Side-chain substitutions in a nanobody against a RelE/ParE family toxin

The starting design is a 122-residue nanobody, and its target is a RelE/ParE family toxin from a type II toxin-antitoxin system of Burkholderiales. Every structure and binding effect described here is computed rather than measured.

Target sequence: MHTSGPHITTLKRLPRFERDYKSLSSKLQQAVAAAVADLMKHPIPNSRRLHSLRGHRNPKIFTIDVMSNHAYKISFEIDGETAILRRVATHKHIDDAP

Starting design: EVQLQASGGGFVQPGGSLRLSCAASGATFSNYAMGWFRQAPGKEREFVSAIGPGDGGTHYYADSVKGRFTISRDNSKNTVYLQMNSLRAEDTATYYCAWGFVVLSPDNVDYWGQGTQVTVSS

The two are predicted to dock like this:
């Protein structure tokens, strides 16, 4: 028996992600931490709306939602079972510069 | 660099209680998760509990400790606590404080404290 979709067991964080995260309010930081914890589940909960961004294939860039209102997203790359966290920002900023 | 100082271990009879403390020092700690892992001789280090960043951080517990252990944090003292009630022999282990972005598995812990021994024996 197998489960489809990515299986993330390790996280890495780019310096830009660290800067983004540190600039967030405490409430948003709590939400980001919960979203990343969900990223490590197999399967990733559907409510996180995992998908790849069009036009980004080398490397492929994926996003998940931070909150149910879809206002903030986390962008990341996948390398094997490692998610490399790139940014956390508003939906528009992630679309413009993931 | 974050430094973690764990304390509060000891010897206790089954059914007893202990409270572990872990004080963090270093650049930043309120923006990150803290947690506890434990390791018995000959076994792998296993997750016990974690608390997310900020004043209302999400609480996480391993199934084996739910209902018996309570995690909390006091950001004014840079300290995380683990209240351990209804202790059992199988809770005997060295308990390690952990700090990082998401401290739900050993591979994702950024900094470890030195361990504190908990021994539950009649």
């Amino acid at each position: 028996m197998h489960t489809s979709g990515p299986h993330i067991t390790t996280l890495k964080r780019l310096p830009r992600f660290e800067r983004d995260y540190k600039s967030l309010s405490s409430k948003l930081q709590q939400a980001v931490a919960a979203a990343v914890a969900d990223l490590m589940k197999h399967p990733i909960p559907n409510s996180r709306r995992l998908h790849s961004l069009r036009g980004h294939r080398n490397p492929k860039i994926f996003t998940i939602d931070v909150m149910s209102n879809h206002a903030y997203k986390i962008s990341f790359e996948i390398d094997g079972e490692t998610a490399i966290l790139r940014r956390v920002a508003t939906h528009k900023h992630i679309d413009d510069a993931p | 660099e974050v430094q973690l100082q764990a304390s509060g271990g000891g010897f206790v009879q089954p059914g007893g209680s202990l409270r572990l403390s872990c004080a963090a020092s270093g650049a930043t700690f309120s923006n990150y998760a803290m947690g506890w892992f434990r390791q018995a001789p000959g076994k792998e280090r296993e997750f016990v509990s974690a608390i997310g960043p900020g004043d209302g951080g999400t609480h996480y517990y391993a199934d084996s400790v739910k209902g018996r252990f309570t995690i909390s944090r006091d950001n004014s003292k840079n300290t995380v606590y683990l209240q351990m009630n209804s202790l059992r022999a199988e809770d005997t282990a060295t308990y390690y404080c952990a700090w990082g972005f998401v401290v739900l598995s050993p591979d994702n812990v950024d900094y470890w404290g030195q361990g504190t021994q908990v021994t539950v024996s009649s």

Residues are numbered sequentially along each chain, not by an antibody scheme. The nanobody's third binding loop, CDR3, lies across helices and strands of the toxin. Its Phe101 nestles among target Arg13, Phe17, Tyr21, Val32, Val36 and Leu85, and its Val102 rests on target Leu11 and Val36. Binder Asn108 hydrogen-bonds to the backbone of target Thr9 and Leu11, while binder Asp110 forms a salt bridge with target Arg13.

In CDR1, Asn31 makes a backbone hydrogen bond to target Tyr21 and leans on target Gln29. In CDR2, Pro53 sits against target Ala33. Each design below alters the nanobody and is compared with the parent sequence, meaning the best one so far.

Problem: Binder Phe101 sits in the largely hydrophobic patch around target Phe17, Tyr21 and Val36. Is any binding penalty predicted for Phe101 to Trp?

Solution: Yes, a penalty is predicted, and the complex has no reliable pose. The larger indole ring may be too bulky for the patch. Phe101 stays.

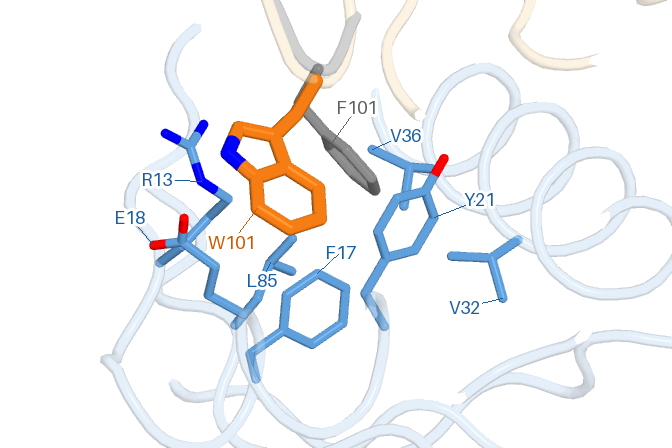
Phe101 to Trp, with the old side chain gray, the new one orange and target residues, including Phe17, Tyr21 and Val36, blue. In every panel, a dashed line is a polar contact in that particular model; the discussion ignores those that don't recur across predictions.

Problem: Binder Pro53 rests on Ala33 in a target helix. Does Pro53 to His strengthen or weaken the modelled complex?

Solution: It weakens the modelled complex and is dropped. With no dependable pose, we can only infer that compact, rigid proline suits this close approach better than a bulkier ring.

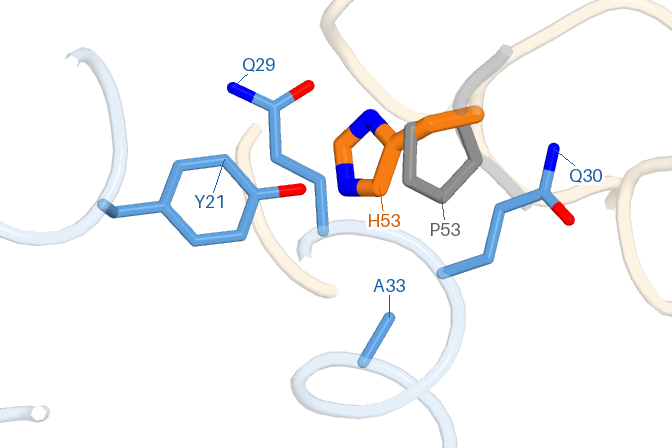
Pro53 to His, with target Tyr21, Gln29, Gln30 and Ala33.

Problem: Binder Gly56 grazes target Gln30, and binder Asp110 pairs with target Arg13. Suppose you are considering ordering Gly56 to Asn with Asp110 to Asn. Is it predicted to bind better or worse than the parent sequence?

Solution: Far worse; predicted binding drops sharply, and neither substitution is kept. The pose is uncertain. Losing the charge that faces Arg13 is a plausible cause, though this pair alone cannot establish it.

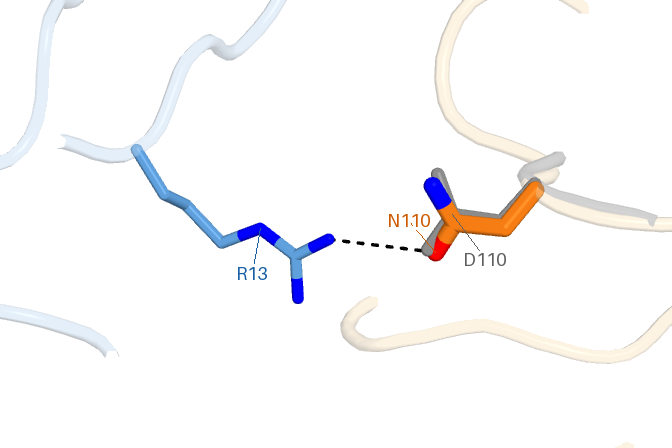
Asp110 to Asn, with target Arg13.

Problem: Binder Tyr32 only brushes target Glu18 and Lys22, and binder Leu104 just reaches target Ala37. What happens to predicted affinity with Tyr32 to Gly and Leu104 to Phe?

Solution: Predicted affinity falls steeply, no clear pose emerges, and the parent sequence stands. Such light contacts do not explain the loss. Glycine might loosen CDR1, or phenylalanine might crowd the target helix.

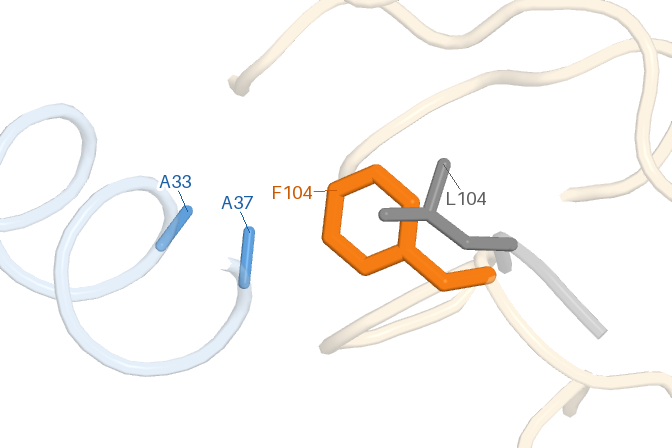
Leu104 to Phe, with target Ala33 and Ala37.

Problem: Binder Gly54 and Gly56 skim target Gln30, while binder Val102 contacts target Leu11 and Val36. Do Gly54 to Ala, Gly56 to Thr and Val102 to Leu together impair predicted binding?

Solution: Yes, predicted binding is badly impaired, and all three are discarded. The nanobody cannot be placed with confidence. CDR2 may need the backbone freedom of glycine, but the three effects are entangled.

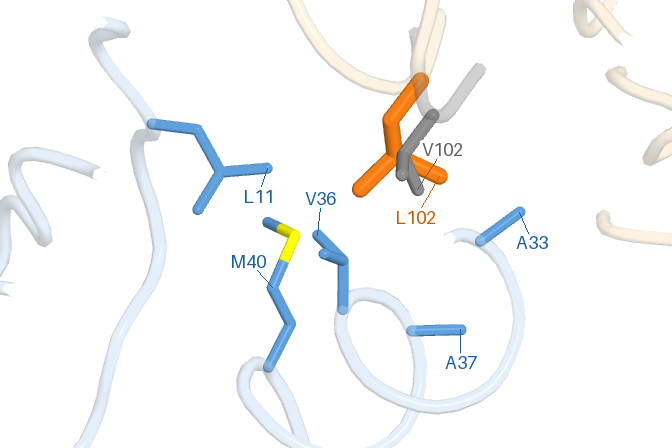
Val102 to Leu, with target Leu11, Val36, Ala37 and Met40.

Problem: Is any binding penalty expected from Pro53 to Ile, at the binder's contact with target Ala33?

Solution: Yes, there is a predicted penalty, with no trustworthy pose, so proline remains. Both a polar and a hydrophobic replacement fall short, suggesting that proline's shape or backbone constraint is what counts.

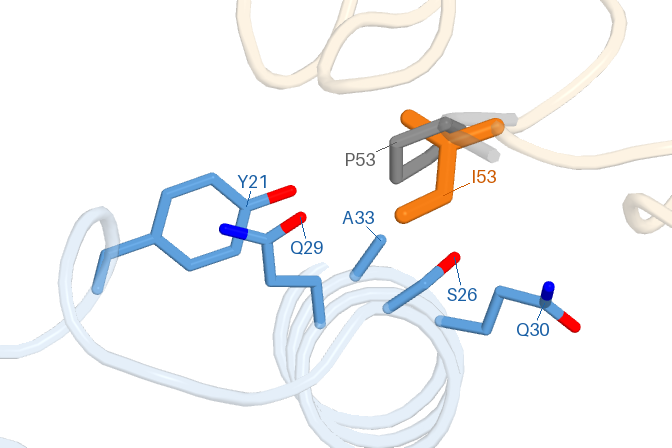
Pro53 to Ile, with target Gln29, Gln30 and Ala33.

Problem: Binder Asp110 forms the salt bridge with target Arg13. Does Asp110 to Asn alone strengthen or weaken the modelled complex?

Solution: It greatly weakens the modelled complex, leaving the pose unresolved, and is not kept. Asparagine is nearly the same size as aspartate but neutral, which points to charge as the important feature. This substitution could be enough to explain the earlier loss alongside Gly56 to Asn.

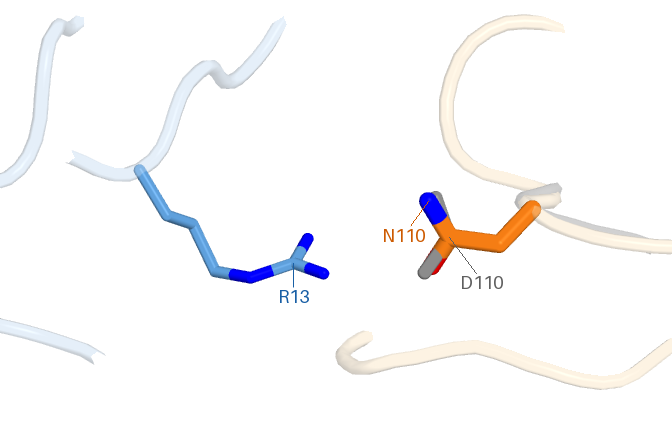
Asp110 to Asn beside target Arg13, with the variant laid onto the earlier design's pose.

Problem: Binder Asp107, in CDR3, has no lasting contact with the target. If you order Asp107 to Arg, should you expect better or worse binding than the parent sequence?

Solution: Better; predicted binding improves. Arg107 hydrogen-bonds to target Thr9 and Thr10 and lies against both. Its long side chain, tipped with hydrogen-bond donors, probably spans a gap that aspartate cannot. This design becomes the parent sequence.

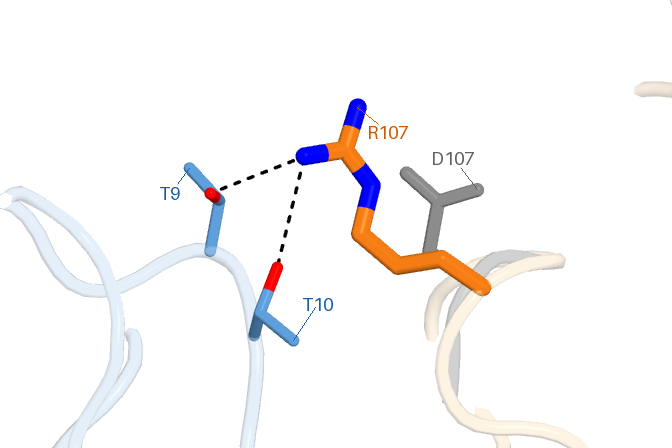
Asp107 to Arg, with target Thr9 and Thr10.

Problem: Binder Gly57 grazes target Gln30, binder Val102 meets target Leu11 and Val36, and binder Arg107 holds target Thr9 and Thr10. What happens to computed affinity with Gly57 to His, Val102 to Met and Arg107 to Thr?

Solution: Computed affinity falls a long way, so the parent sequence is retained. His57 and Met102 touch the same residues as their predecessors, but Thr107 makes no stable contact. Losing arginine's reach is a likely contributor, although the other substitutions may share the blame.

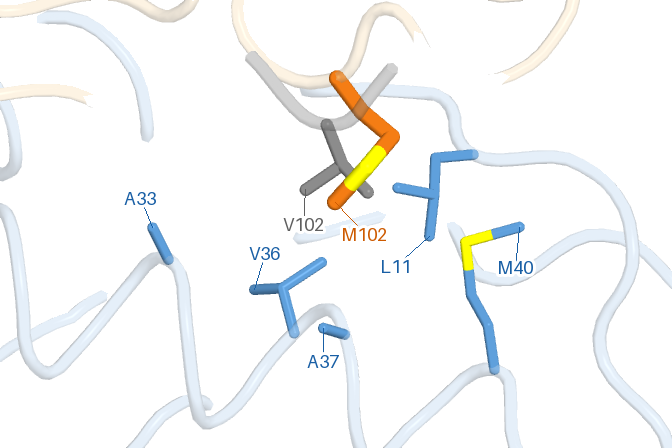
Val102 to Met, with target Leu11, Val36, Ala37 and Met40.

Problem: Binder Thr58 lightly touches target Ala34, binder Phe101 fills the patch around target Phe17 and Tyr21, and binder Val102 rests on target Leu11 and Val36. Do Thr58 to Asp, Phe101 to Leu and Val102 to Ile impair predicted binding?

Solution: No, they improve predicted binding, and all three carry forward. Leu101 keeps target Arg13, Phe17, Tyr21 and Val36 but loses Val32. Ile102 adds target Ala37, and Asp58 stays peripheral. Elsewhere, binder Asp55 gains a backbone hydrogen bond to target Gln30, while binder Tyr60 leaves target Ala37. The aliphatic pair may seat more comfortably, but no single substitution can claim the gain.

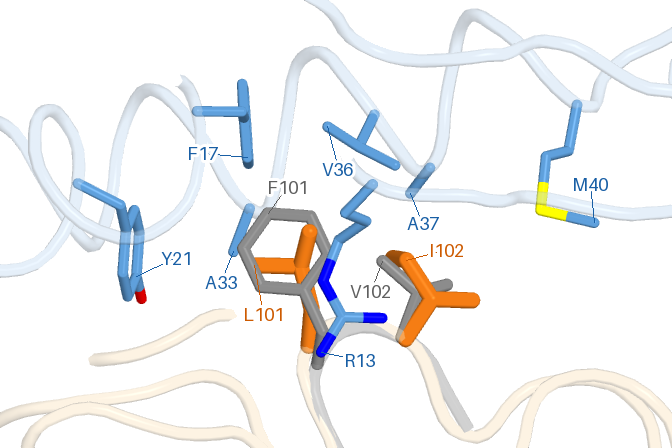
Phe101 to Leu and Val102 to Ile, with target Phe17, Tyr21, Val36 and Ala37.

Problem: Binder Asn31 leans on target Gln29 and makes a backbone hydrogen bond to target Tyr21. Is any binding penalty predicted for Asn31 to Ser?

Solution: None; the prediction is a bonus. Ser31 preserves the bond to Tyr21 and now hydrogen-bonds to Gln29, perhaps because its short hydroxyl side chain is better placed to meet the amide. It joins the parent sequence.

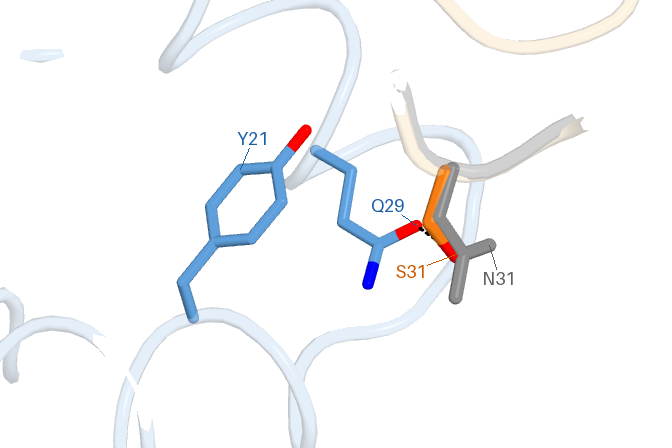
Asn31 to Ser, with target Tyr21 and Gln29.

Problem: Binder Ile102 lies against target Leu11, Val36 and Ala37. Does Ile102 to Leu strengthen or weaken the modelled complex?

Solution: It does neither in the prediction, so isoleucine stays. Leucine keeps those contacts and also reaches target Met40. This hydrophobic surface seems to accept either isomer, which hints that the earlier loss involving Leu102 owed more to the accompanying glycine substitutions.

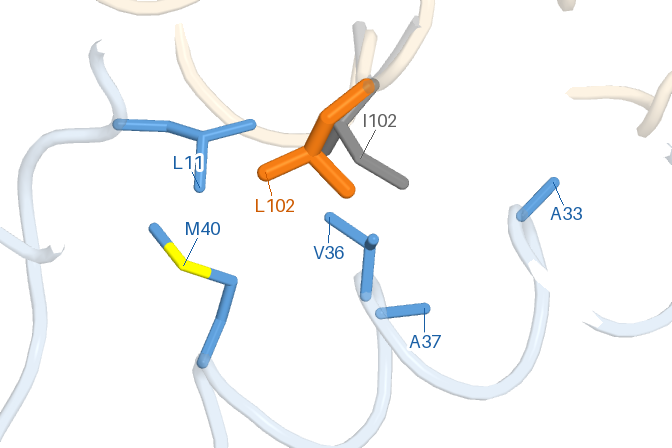
Ile102 to Leu, with target Leu11, Val36, Ala37 and Met40.

Problem: In the current parent sequence, binder Tyr32 rests against target Tyr21, and binder Gly54 skims target Ser26 and Gln30. If you order Tyr32 to Trp with Gly54 to Leu, should you expect better or worse binding?

Solution: Much worse; predicted binding plunges, without a credible pose, and both are set aside. Added bulk at either site may be responsible. Both designs that replace Gly54 fare badly, but neither changes it alone.

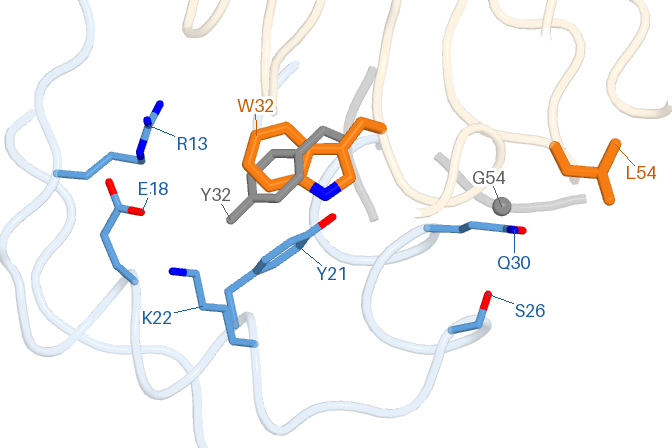
Tyr32 to Trp and Gly54 to Leu, with target Glu18, Tyr21, Ser26 and Gln30.

Problem: What happens to predicted affinity when Tyr32 to Arg replaces the binder ring that sits on target Tyr21?

Solution: Predicted affinity falls, and tyrosine is retained. Arg32 still contacts Tyr21 and forms a salt bridge with target Glu18, but binder Ser31 loses its hydrogen bond to target Gln29. The new charge pair apparently does not repay the loss of that bond and the aromatic ring.

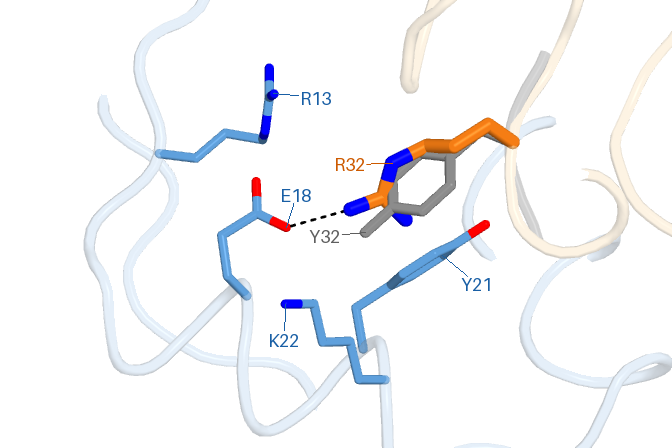
Tyr32 to Arg, with target Arg13, Glu18, Tyr21 and Lys22.

Problem: Binder Gly57 just reaches target Gln30, and binder Ile102 contacts target Leu11, Val36 and Ala37. Do Gly57 to Pro and Ile102 to Leu impair predicted binding?

Solution: No; predicted binding is left about the same, and the parent sequence stands. Pro57 settles against target Gln30, and Leu102 adds target Met40. Binder Asp55 trades its backbone hydrogen bond to Gln30 for another hydrogen bond to the same residue. Binder Leu101 picks up target Ala33, and binder Arg107 regains a hydrogen bond to target Thr10. The added contacts do not explain the flat result.

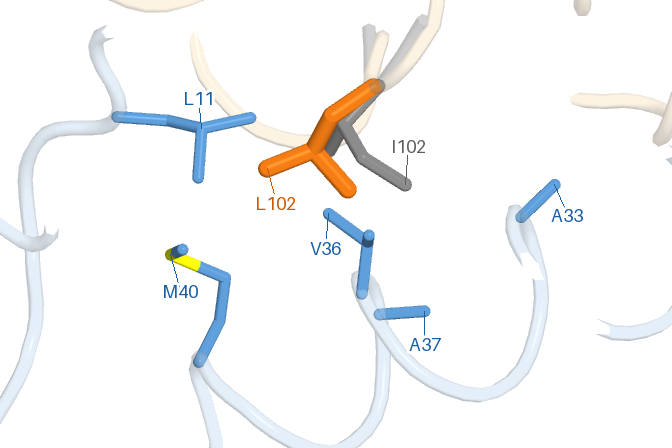
Ile102 to Leu, with target Leu11, Ala33, Val36, Ala37 and Met40.

Problem: Binder Asp110 still pairs with target Arg13. Is any binding penalty computed for Asp110 to Gly?

Solution: Yes, a large computed penalty, with no reliable pose, so aspartate stays. Glycine may also loosen the loop, but the loss it shares with asparagine is the negative charge, making that the simplest explanation.

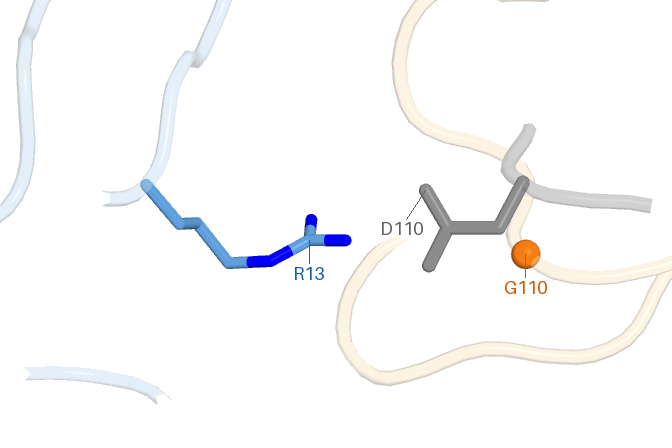
Asp110 to Gly, with target Arg13.

Problem: Binder Asp58 makes only glancing contact with target Ala34. Does Asp58 to Thr strengthen or weaken the modelled complex?

Solution: Neither; the modelled complex is about as strong, and Asp58 is kept. Thr58 has no persistent target contact, while binder Leu101 gains target Ala33. This suggests that the earlier three-substitution gain came mainly from its CDR3 changes.

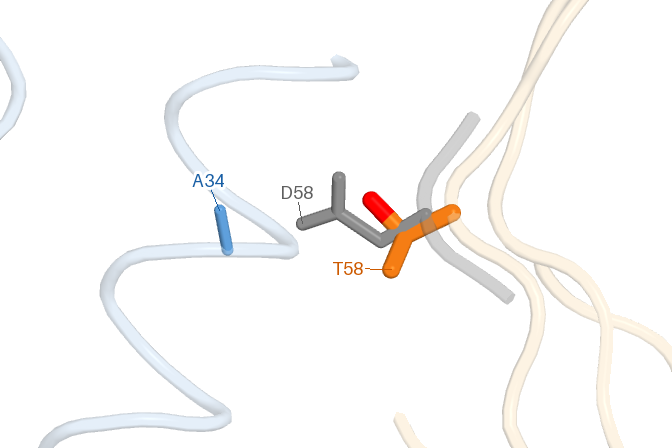
Asp58 to Thr, with target Ala34.

Problem: Binder Asp58 borders target Ala34, and binder Ile102 covers target Leu11, Val36 and Ala37. Suppose you are weighing an order for Asp58 to Asn with Ile102 to Val. Is it predicted to bind better or worse than the parent sequence?

Solution: Better; predicted binding improves, and both substitutions are kept. Asn58 still only grazes Ala34. Val102 holds Val36 and Ala37 but gives up target Leu11, which binder Asn108 now lies against. A smaller side chain may let CDR3 settle differently, or the neutral amide at 58 may help; the effects are not separated.

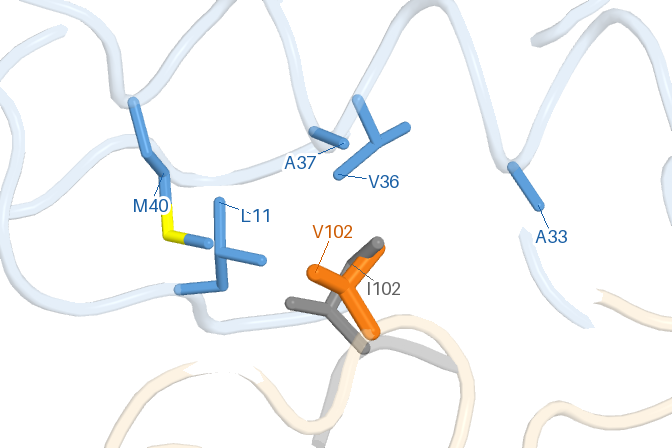
Ile102 to Val, with target Leu11, Val36, Ala37 and Met40.

That design is the best overall, with a confidently modelled interface and far better predicted binding than the start. It differs from the start by Asn31 to Ser, Thr58 to Asn, Phe101 to Leu and Asp107 to Arg.

Final design: EVQLQASGGGFVQPGGSLRLSCAASGATFSSYAMGWFRQAPGKEREFVSAIGPGDGGNHYYADSVKGRFTISRDNSKNTVYLQMNSLRAEDTATYYCAWGLVVLSPRNVDYWGQGTQVTVSS

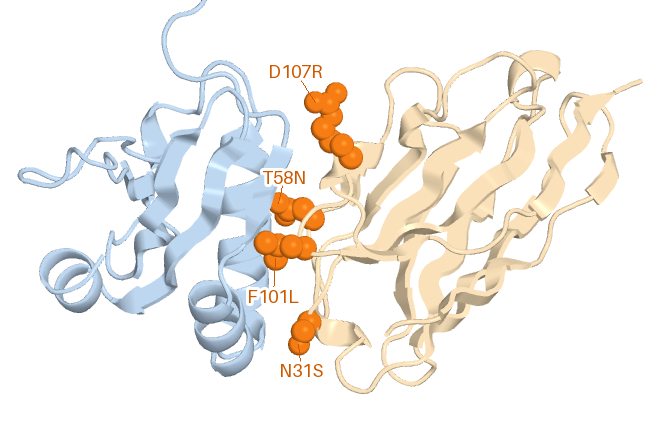
The whole final complex, with the target pale blue, the binder pale orange and side chains that differ from the start as orange spheres.

Against this target, the predictions favor a CDR3 with a modestly sized hydrophobic center and polar anchors. Binder Leu101 fits among target Arg13, Phe17, Tyr21, Ala33 and Val36. Position 102 suits a branched aliphatic side chain, valine in the best design, and binder Leu104 and framework Tyr60 help it cover target Ala37. The clearest preference is for negatively charged Asp110 opposite target Arg13. A long hydrogen-bond donor, Arg107, reaches target Thr9 and Thr10, while binder Asn108 holds the nearby target backbone.

In the other loops, the predictions favor small, polar Ser31 beside target Gln29, aromatic Tyr32 against target Tyr21 and Glu18, and compact Pro53 on target Ala33, with binder Pro53 and Asp55 making backbone hydrogen bonds to target Gln30. Binder position 58 accepts several small polar residues. The changes to avoid are neutralizing position 110, putting tryptophan at 101 or arginine at 32, and exchanging Pro53 for something bulkier. Replacing binder Gly54, Gly56 or Leu104 also deserves caution, although that evidence comes only from combined substitutions.